Biochemist: The target is a flagellar basal-body/hook protein C-terminal domain-containing protein from Nisaea.

Target sequence: MSISGALNIAVSGVLSAGARTGNAANNLANVRSVAAPADEVLRPGEEIPETNANGERIFRPTEVQATTAGPAGVQTQTTLVDPASFPIYDPSAADANEDGLSSIPNVSIEQETVNLIGAQRQLEANVAVIRTGDELLEEAIDILA

Starting minibinder sequence: MYRRIKQLQELIIRTLGQAIDEVTEGIDNLRDFIELISDSDDPGYDEVKDRVNDFIAQFNAKKAEARASMTELVALVALVEEKMRRQ

A model of the two together, with the target as the first chain:
């Protein structure tokens, strides 16, 4: 693997780590946001609406999947979490149904913390590779003078 | 050769800039999360708050390292451009 090939892979890893960090943090910041109604069954091709029946904006949790693209490095995709929400008993909630059930976003604090650990480790490793590669390029430029 | 080196360095600078922006947004959201759970009297969140504050510190340190690398690369691009003029 060439130096430029290693740097291209590391660059894609830094972008992936940034996306994973942002995704986990956004889910955590919205762990108590307005959820999609958990008791609704969507038909194929049907999307969760942007607002609920009260006009409140629905938070839709996401997840980031990282795949290796061979010599091109790491690719990421962001997809909606399914199901988007869970029912919870909260009869005082504005969205509570006749049974006292409300909806909360499908966000696990434990899982997002694990995701942050992975993102931090990925960022650390790839920044180190970039820094080493930059030092080698600097030396090569001096020699070619 | 210098053109390829310059192109690679410019890609790295742009990419580090994007990552710094994403991490900065993430840190802001993590602070919002801490505020959200700090309004609760639930002592079960103390360990979560400590762990998230530690993540914020670690990400800020990596952001500073990435910014330092960007600054060095910008200077190095200028050096490469000077050597290209001498060619």
């Amino acid at each position: 693997m060439s130096i430029s090939g290693a740097l291209n892979i590391a660059v894609s890893g830094v972008l992936s780590a940034g996306a994973r960090t942002g995704n986990a943090a956004n889910n955590l910041a919205n762990v108590r946001s307005v959820a999609a109604p958990a008791d609704e069954v969507l038909r194929p091709g049907e999307e969760i609406p942007e607002t609920n029946a009260n006009g409140e904006r629905i938070f839709r949790p996401t997840e980031v999947q990282a795949t290796t693209a061979g010599p091109a490095g790491v690719q990421t995709q962001t997809t909606l979490v399914d199901p988007a929400s869970f029912p919870i008993y909260d009869p005082s909630a504005a969205d509570a149904n006749e049974d006292g059930l409300s909806s909360i976003p499908n966000v696990s604090i434990e899982q997002e913390t694990v995701n942050l650990i992975g993102a931090q480790r990925q960022l650390e490793a790839n920044v180190a590779v970039i820094r080493t590669g930059d030092e080698l390029l600097e030396e090569a430029i001096d020699i070619l003078a | 050769m210098y053109r390829r080196i310059k192109q690679l360095q410019e890609l790295i600078i742009r990419t580090l800039g994007q990552a710094i922006d994403e991490v900065t947004e993430g840190i802001d959201n993590l602070r919002d999360f801490i505020e959200l759970i700090s309004d609760s009297d639930d002592p079960g969140y103390d360990e979560v708050k400590d762990r998230v504050n530690d993540f914020i510190a670690q990400f800020n340190a990596k952001k500073a390292e990435a910014r330092a690398s960007m600054t060095e690369l910008v200077a190095l691009v200028a050096l490469v451009e000077e050597k290209m003029r001498r060619q």

Structural biologist: All the structures and binding effects we discuss are computed predictions, not laboratory measurements.

Biochemist: The first round is N29T in the binder. What happens?

Structural biologist: N29, in the binder's first helix, rests against target A25, N26 and A29. Threonine brings a large predicted loss of binding, so asparagine stays. The variant cannot be placed reliably on the target, which leaves no contacts to explain the result.

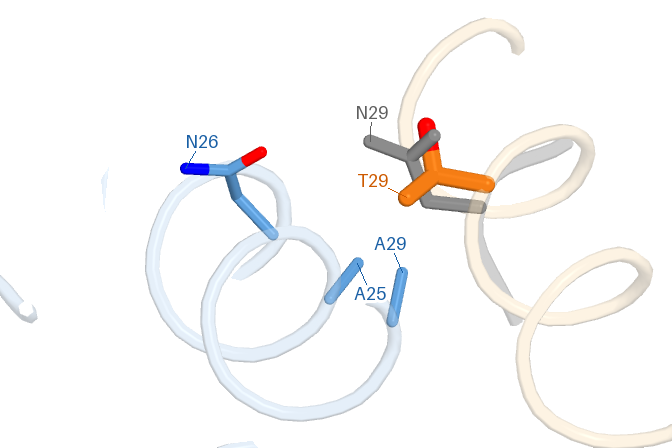
Binder substitution N29T, with the old side chain in gray, the new one in orange, and target A25, N26 and A29 in blue. These views use one predicted model apiece and draw its polar contacts as dashes; the text follows the consensus of the predictions, so the two can differ.

Biochemist: What about N29F, facing those same target residues?

Structural biologist: It is predicted to diminish binding and is dropped. Phenylalanine still reaches target A25, N26 and A29, so simply touching them seems insufficient. A small polar amide may suit this patch better than a bulky ring.

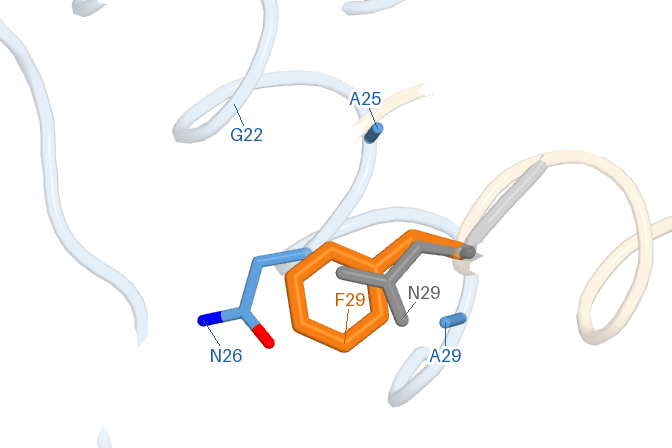
Binder substitution N29F beside target G22, A25, N26 and A29.

Biochemist: And M1S, at the binder's amino terminus?

Structural biologist: M1 lies just ahead of the first helix, against target L144. Serine is predicted to boost binding, and this variant becomes the running best. It has no lasting contact with the target, so contacts do not explain the gain. Serine often caps the start of a helix, which might help here.

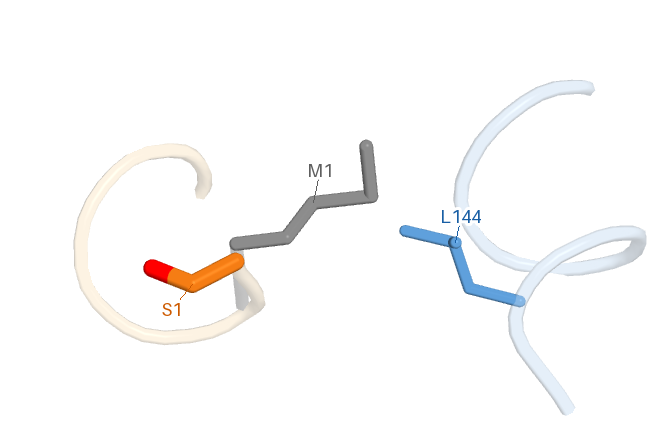
Binder substitution M1S near target L144.

Biochemist: With that serine in place, how does E22L + N29Y fare?

Structural biologist: E22, in the first helix, touches target G18 and hydrogen-bonds to the backbone of target A19, while N29 has its usual partners. The pair gives a large predicted loss and is discarded. Leucine keeps the G18 contact without the hydrogen bond, tyrosine keeps asparagine's neighbors, and binder Q18 leaves target L15. The earlier rounds make me suspect the tyrosine, but this one does not isolate it.

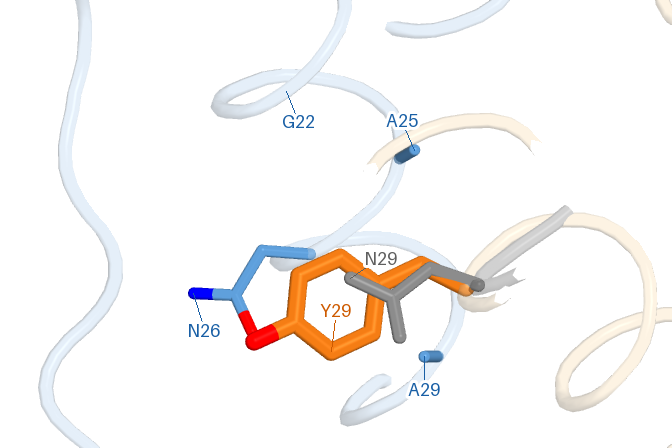
Binder substitution N29Y with target G22, A25, N26 and A29.

Biochemist: What does L11H + D32T do?

Structural biologist: Both sit in the first helix, where L11 grazes target N8 and D32 grazes target A29. Together they give a predicted gain and join the running best. Histidine now rests on target V11, and threonine settles against A29. Firmer contact at two marginal positions could be the reason, though neither substitution can be credited alone.

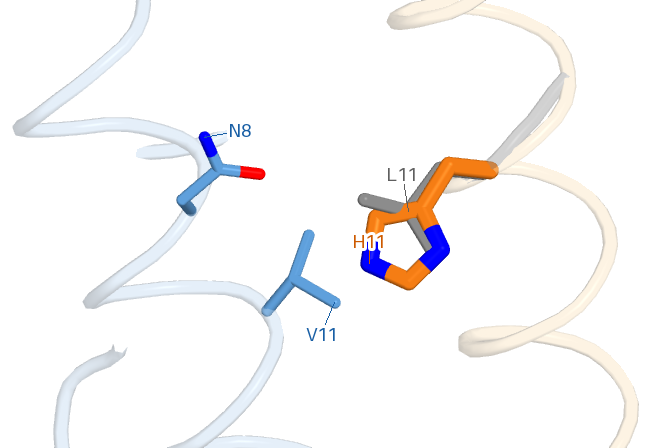
Binder substitution L11H beside target N8 and V11.

Biochemist: How about F55K, in the second helix?

Structural biologist: F55 covers target T113, L116 and I117. Predicted binding is about the same, and phenylalanine stays. Lysine keeps only I117, and binder N29 loses touch with target N26. The hydrocarbon part of lysine may stand in adequately for the ring.

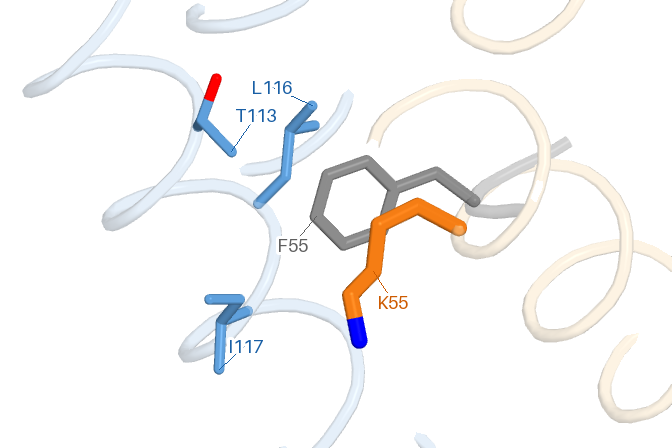
Binder substitution F55K facing target T113, L116 and I117.

Biochemist: What comes of I12M + F33S?

Structural biologist: These first-helix residues occupy separate hydrophobic patches: I12 meets target L7, V11 and I130, and F33 meets target L28, V31 and I109. The combination is predicted to diminish binding sharply and is set aside. No dependable bound arrangement emerges. Replacing a large ring with serine could leave its patch uncovered, but the methionine may also contribute.

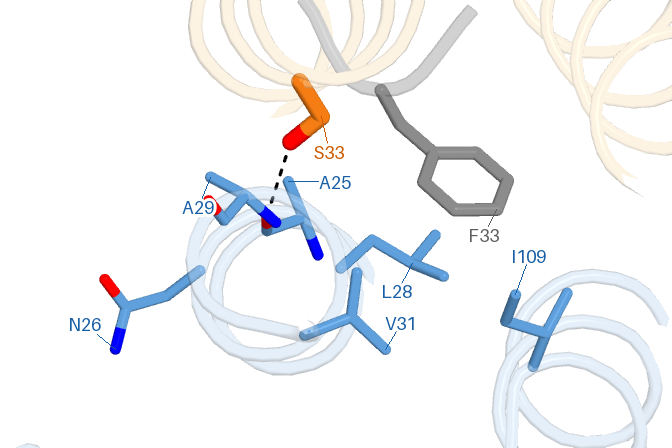
Binder substitution F33S among target A25, N26, L28, A29, V31 and I109.

Biochemist: And K62T?

Structural biologist: K62, in the second helix, lies against target L123 and E124 and forms a salt bridge with the latter. Threonine is predicted to boost binding and is carried forward. It gives up that bridge, hydrogen-bonds to target Q120 and nestles against target L123 and V127. Binder E72 also gains a salt bridge with target R131. A short side chain with both a hydroxyl and a methyl group plausibly suits this mixed surface better than a long, charged one.

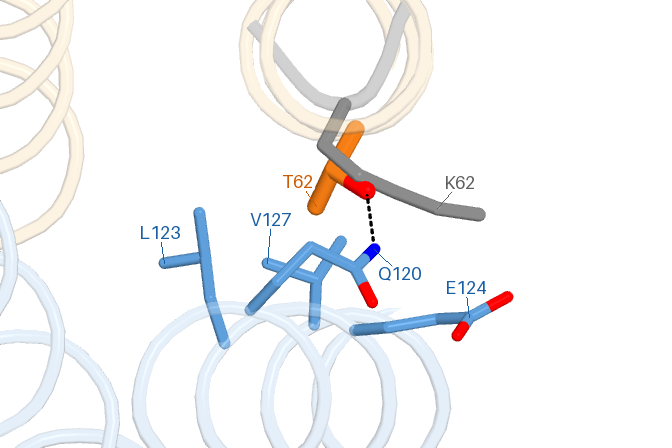
Binder substitution K62T with target Q120, L123, E124 and V127.

Biochemist: How does L16F + I37Y compare with that running best?

Structural biologist: In the first helix, L16 touches target V14 and I130, while I37 has no consistent target partner. There is a large predicted loss, so neither substitution is kept. Phenylalanine adds target V127, and tyrosine reaches target V31 and R32, hydrogen-bonding to the arginine. Among other shifts, binder Y2, I5 and S69 lose contacts with target L144, I141 and D134, respectively. The added bulk may disturb how the binder sits along the target.

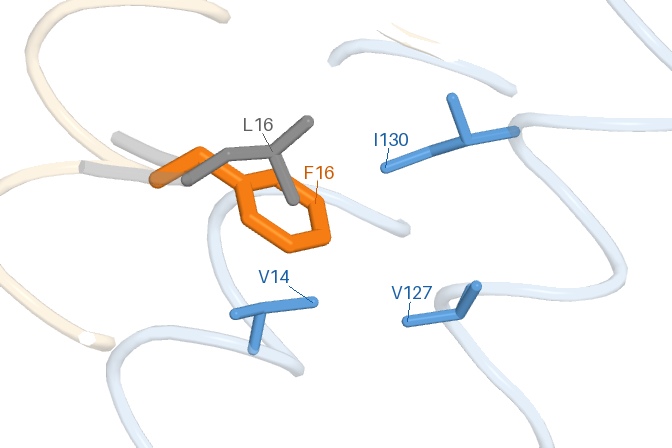
Binder substitution L16F beside target V14, V127 and I130.

Biochemist: What about V23Q + I37Y?

Structural biologist: V23, midway along the first helix, only brushes target T21 and L123, and I37 again has no regular partner. This pair is predicted to diminish binding greatly and is dropped. Glutamine hydrogen-bonds to the backbone of target A17 and touches G18 and T21, while tyrosine now meets target I109. Binder E22 loses its hold on target G18 and A19, possibly through crowding. Both pairs containing I37Y fare badly, but its own share is unknown.

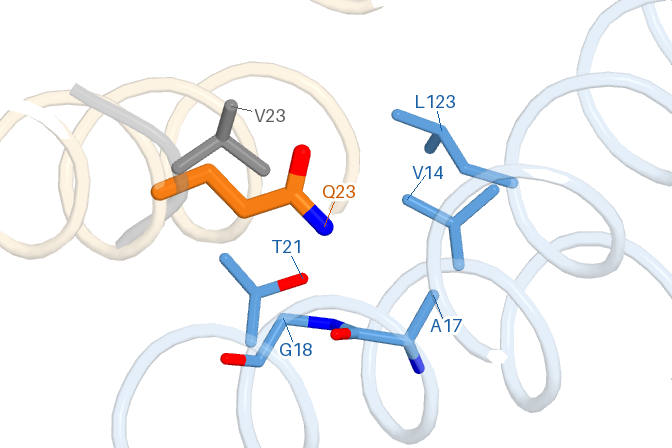
Binder substitution V23Q among target V14, A17, G18, T21 and L123.

Biochemist: What happens with L16W + T62V?

Structural biologist: L16 contacts target V14 and I130, and T62 engages target Q120, L123 and V127. The predicted loss is large, and the running best stands. Tryptophan spreads onto target L123, N126 and V127 as well, while valine retains only L123 and has no hydroxyl to offer Q120. An oversized ring, the missing hydrogen bond or both could be responsible.

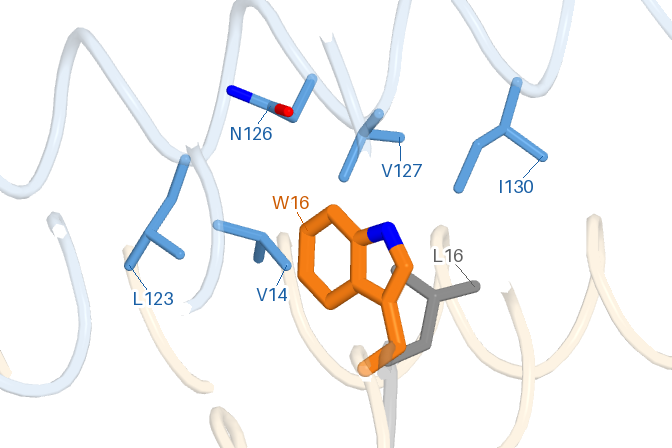
Binder substitution L16W with target V14, L123, N126, V127 and I130.

Biochemist: And R51L?

Structural biologist: R51, in the second helix, skims target T113 and I117. Predicted binding is essentially unchanged, so arginine remains. Leucine sits more firmly on T113, but this position is probably too peripheral for that to matter.

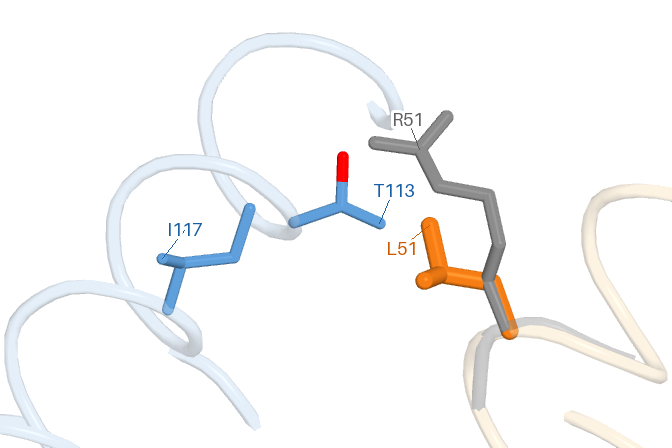
Binder substitution R51L near target T113 and I117.

Biochemist: How does E22L + L36N turn out?

Structural biologist: E22 engages target G18 and the A19 backbone, while L36, late in the first helix, leans on R32 in a target loop. The prediction is about level, and the pair is not adopted. Leucine again keeps G18 and forfeits the hydrogen bond, whereas N36 makes hydrogen bonds involving backbone atoms with target A29 and R32. The effects may cancel, or both may be small.

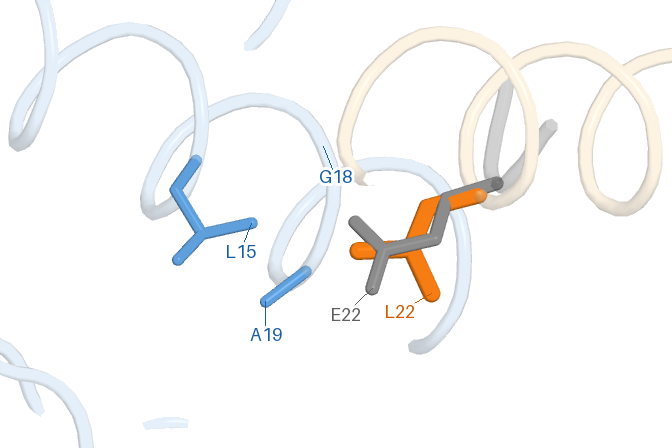
Binder substitution E22L beside target L15, G18 and A19.

Biochemist: What about I12S + F59S?

Structural biologist: I12 meets target L7, V11 and I130, and F59, in the second helix, sits among target T21, L116, Q120 and L123. Predicted binding hardly moves, and both original residues stay. Binder S12 only grazes V11, while S59 hydrogen-bonds to Q120. That bond and small adjustments elsewhere may compensate, but the contacts do not really explain why losing so much hydrophobic surface is tolerated.

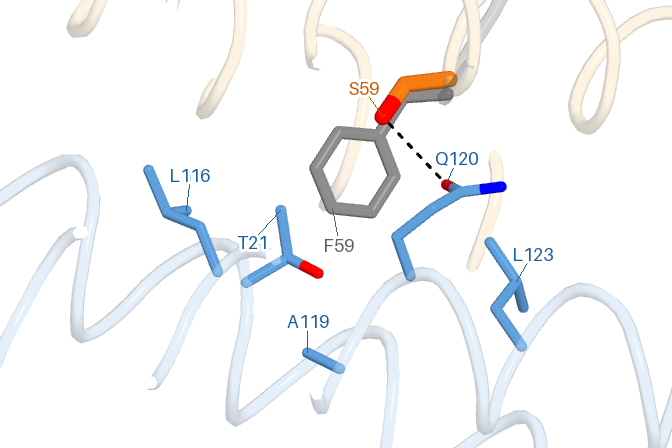
Binder substitution F59S among target T21, L116, A119, Q120 and L123.

Biochemist: What does N29I do?

Structural biologist: N29 still lies against target A25, N26 and A29. Isoleucine gives a predicted loss and is rejected. It touches only A25, and binder H11, I12 and T32 also lose contacts. Since branched and aromatic replacements all fall short, including polar threonine, I infer that this site prefers asparagine's particular shape and amide group.

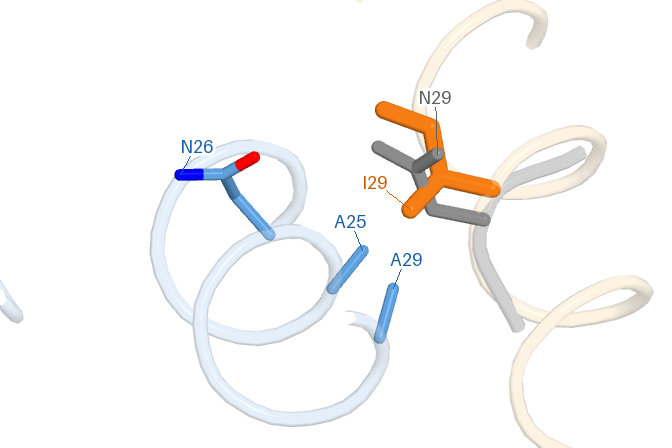
Binder substitution N29I facing target A25, N26 and A29.

Biochemist: And F59K?

Structural biologist: The F59 ring contacts target T21, L116, Q120 and L123. Lysine is predicted to diminish binding, so the ring stays. It hydrogen-bonds to T21 and Q120 but loses both leucines. Serine lost them too, in a pair with no overall penalty, so the likelier cost is putting a charge in a partly hydrophobic site.

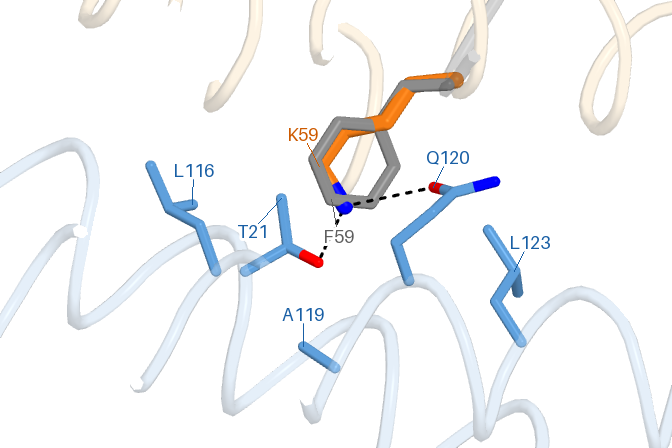
Binder substitution F59K with target T21, L116, A119, Q120 and L123.

Biochemist: How about G26M?

Structural biologist: G26, in the first helix, makes only glancing contact with target A25. Methionine causes a large predicted loss and is not kept. It lies across target T21, G22 and A25, while binder E22 loses target G18 and A19, and binder I12 loses target I130. Glycine probably lets the helices approach closely, and a long side chain may wedge them apart.

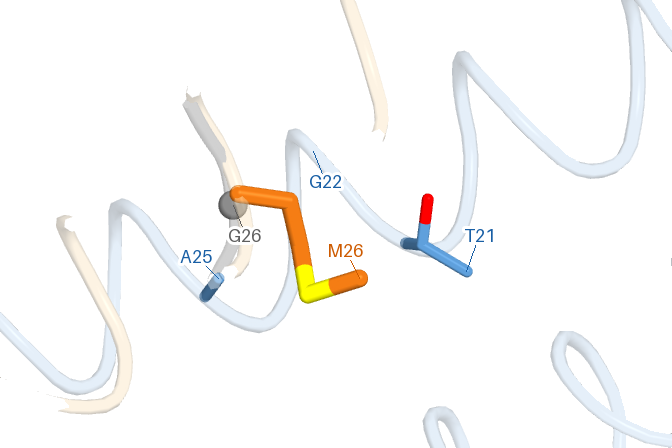
Binder substitution G26M beside target T21, G22 and A25.

Biochemist: What happens with F59H?

Structural biologist: Phenylalanine's partners are again target T21, L116, Q120 and L123. There is no appreciable predicted change, and the running best holds. Histidine hydrogen-bonds to T21 and Q120, as lysine did, and also stays against L123. Being mostly uncharged, it may make those bonds without lysine's penalty.

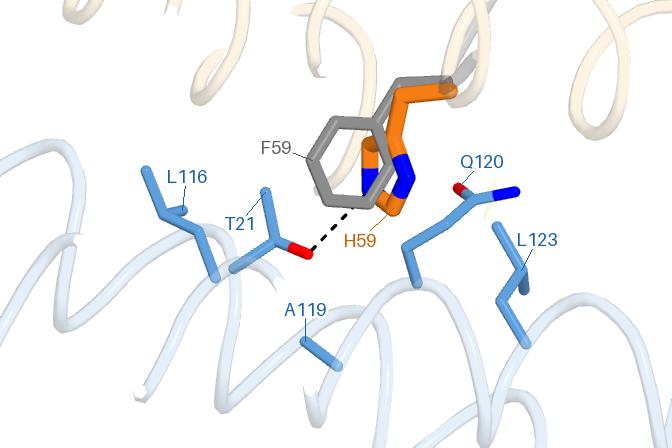
Binder substitution F59H among target T21, L116, A119, Q120 and L123.

Biochemist: And Q58K?

Structural biologist: Q58, in the second helix, rests on target Q120. Predicted binding stays much the same, so glutamine is retained. Lysine keeps that contact, although binder T62 loses its hydrogen bond to Q120. This suggests that position 58 is permissive, and that the hydrogen bond is not threonine's whole contribution.

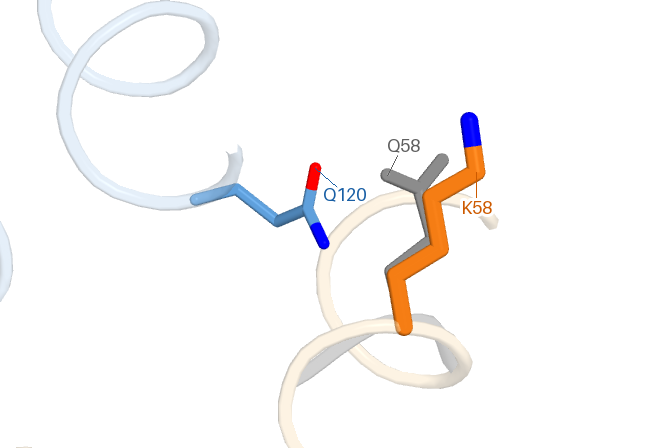
Binder substitution Q58K next to target Q120.

Biochemist: Which design ranks highest overall?

Structural biologist: The one carrying M1S + L11H + D32T + K62T. It shows a large predicted gain over the start, with a confidently modelled interface.

Its sequence is: SYRRIKQLQEHIIRTLGQAIDEVTEGIDNLRTFIELISDSDDPGYDEVKDRVNDFIAQFNATKAEARASMTELVALVALVEEKMRRQ

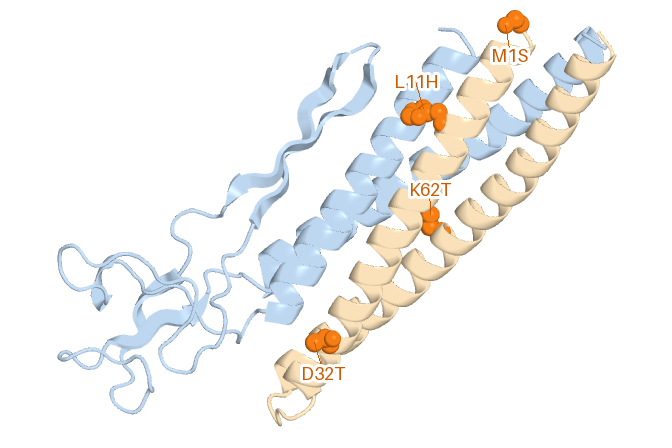
The whole final complex, with the target in pale blue, the binder in pale orange, and side chains that differ from the start as orange spheres.

Biochemist: So what does this target want from a binder?

Structural biologist: The predictions favor two helices laying a long, largely hydrophobic face along the target. Binder L16 meets target V14 and I130, binder F33 covers target L28, V31 and I109, and binder I5, L79 and V80 gather around target I141. A medium-sized aliphatic residue at 16 and a large hydrophobic one at 33 look safest, though that evidence comes from paired substitutions.

Where the first helix passes the target's small residues G22, A25 and A29, the predictions favor glycine at binder position 26 and asparagine at 29. They also prefer threonine to lysine at 62, serine to methionine at 1, and histidine at 11 together with threonine at 32. Binder positions 51, 55 and 58 show some latitude, and 59 accepts histidine but not lysine.

They argue against extra bulk at binder position 26 and, less certainly, at 16, 23 and 37. Larger side chains there reach more of the target, yet those variants all show large predicted losses. A close fit along the whole interface appears to matter more than added contact at any one spot.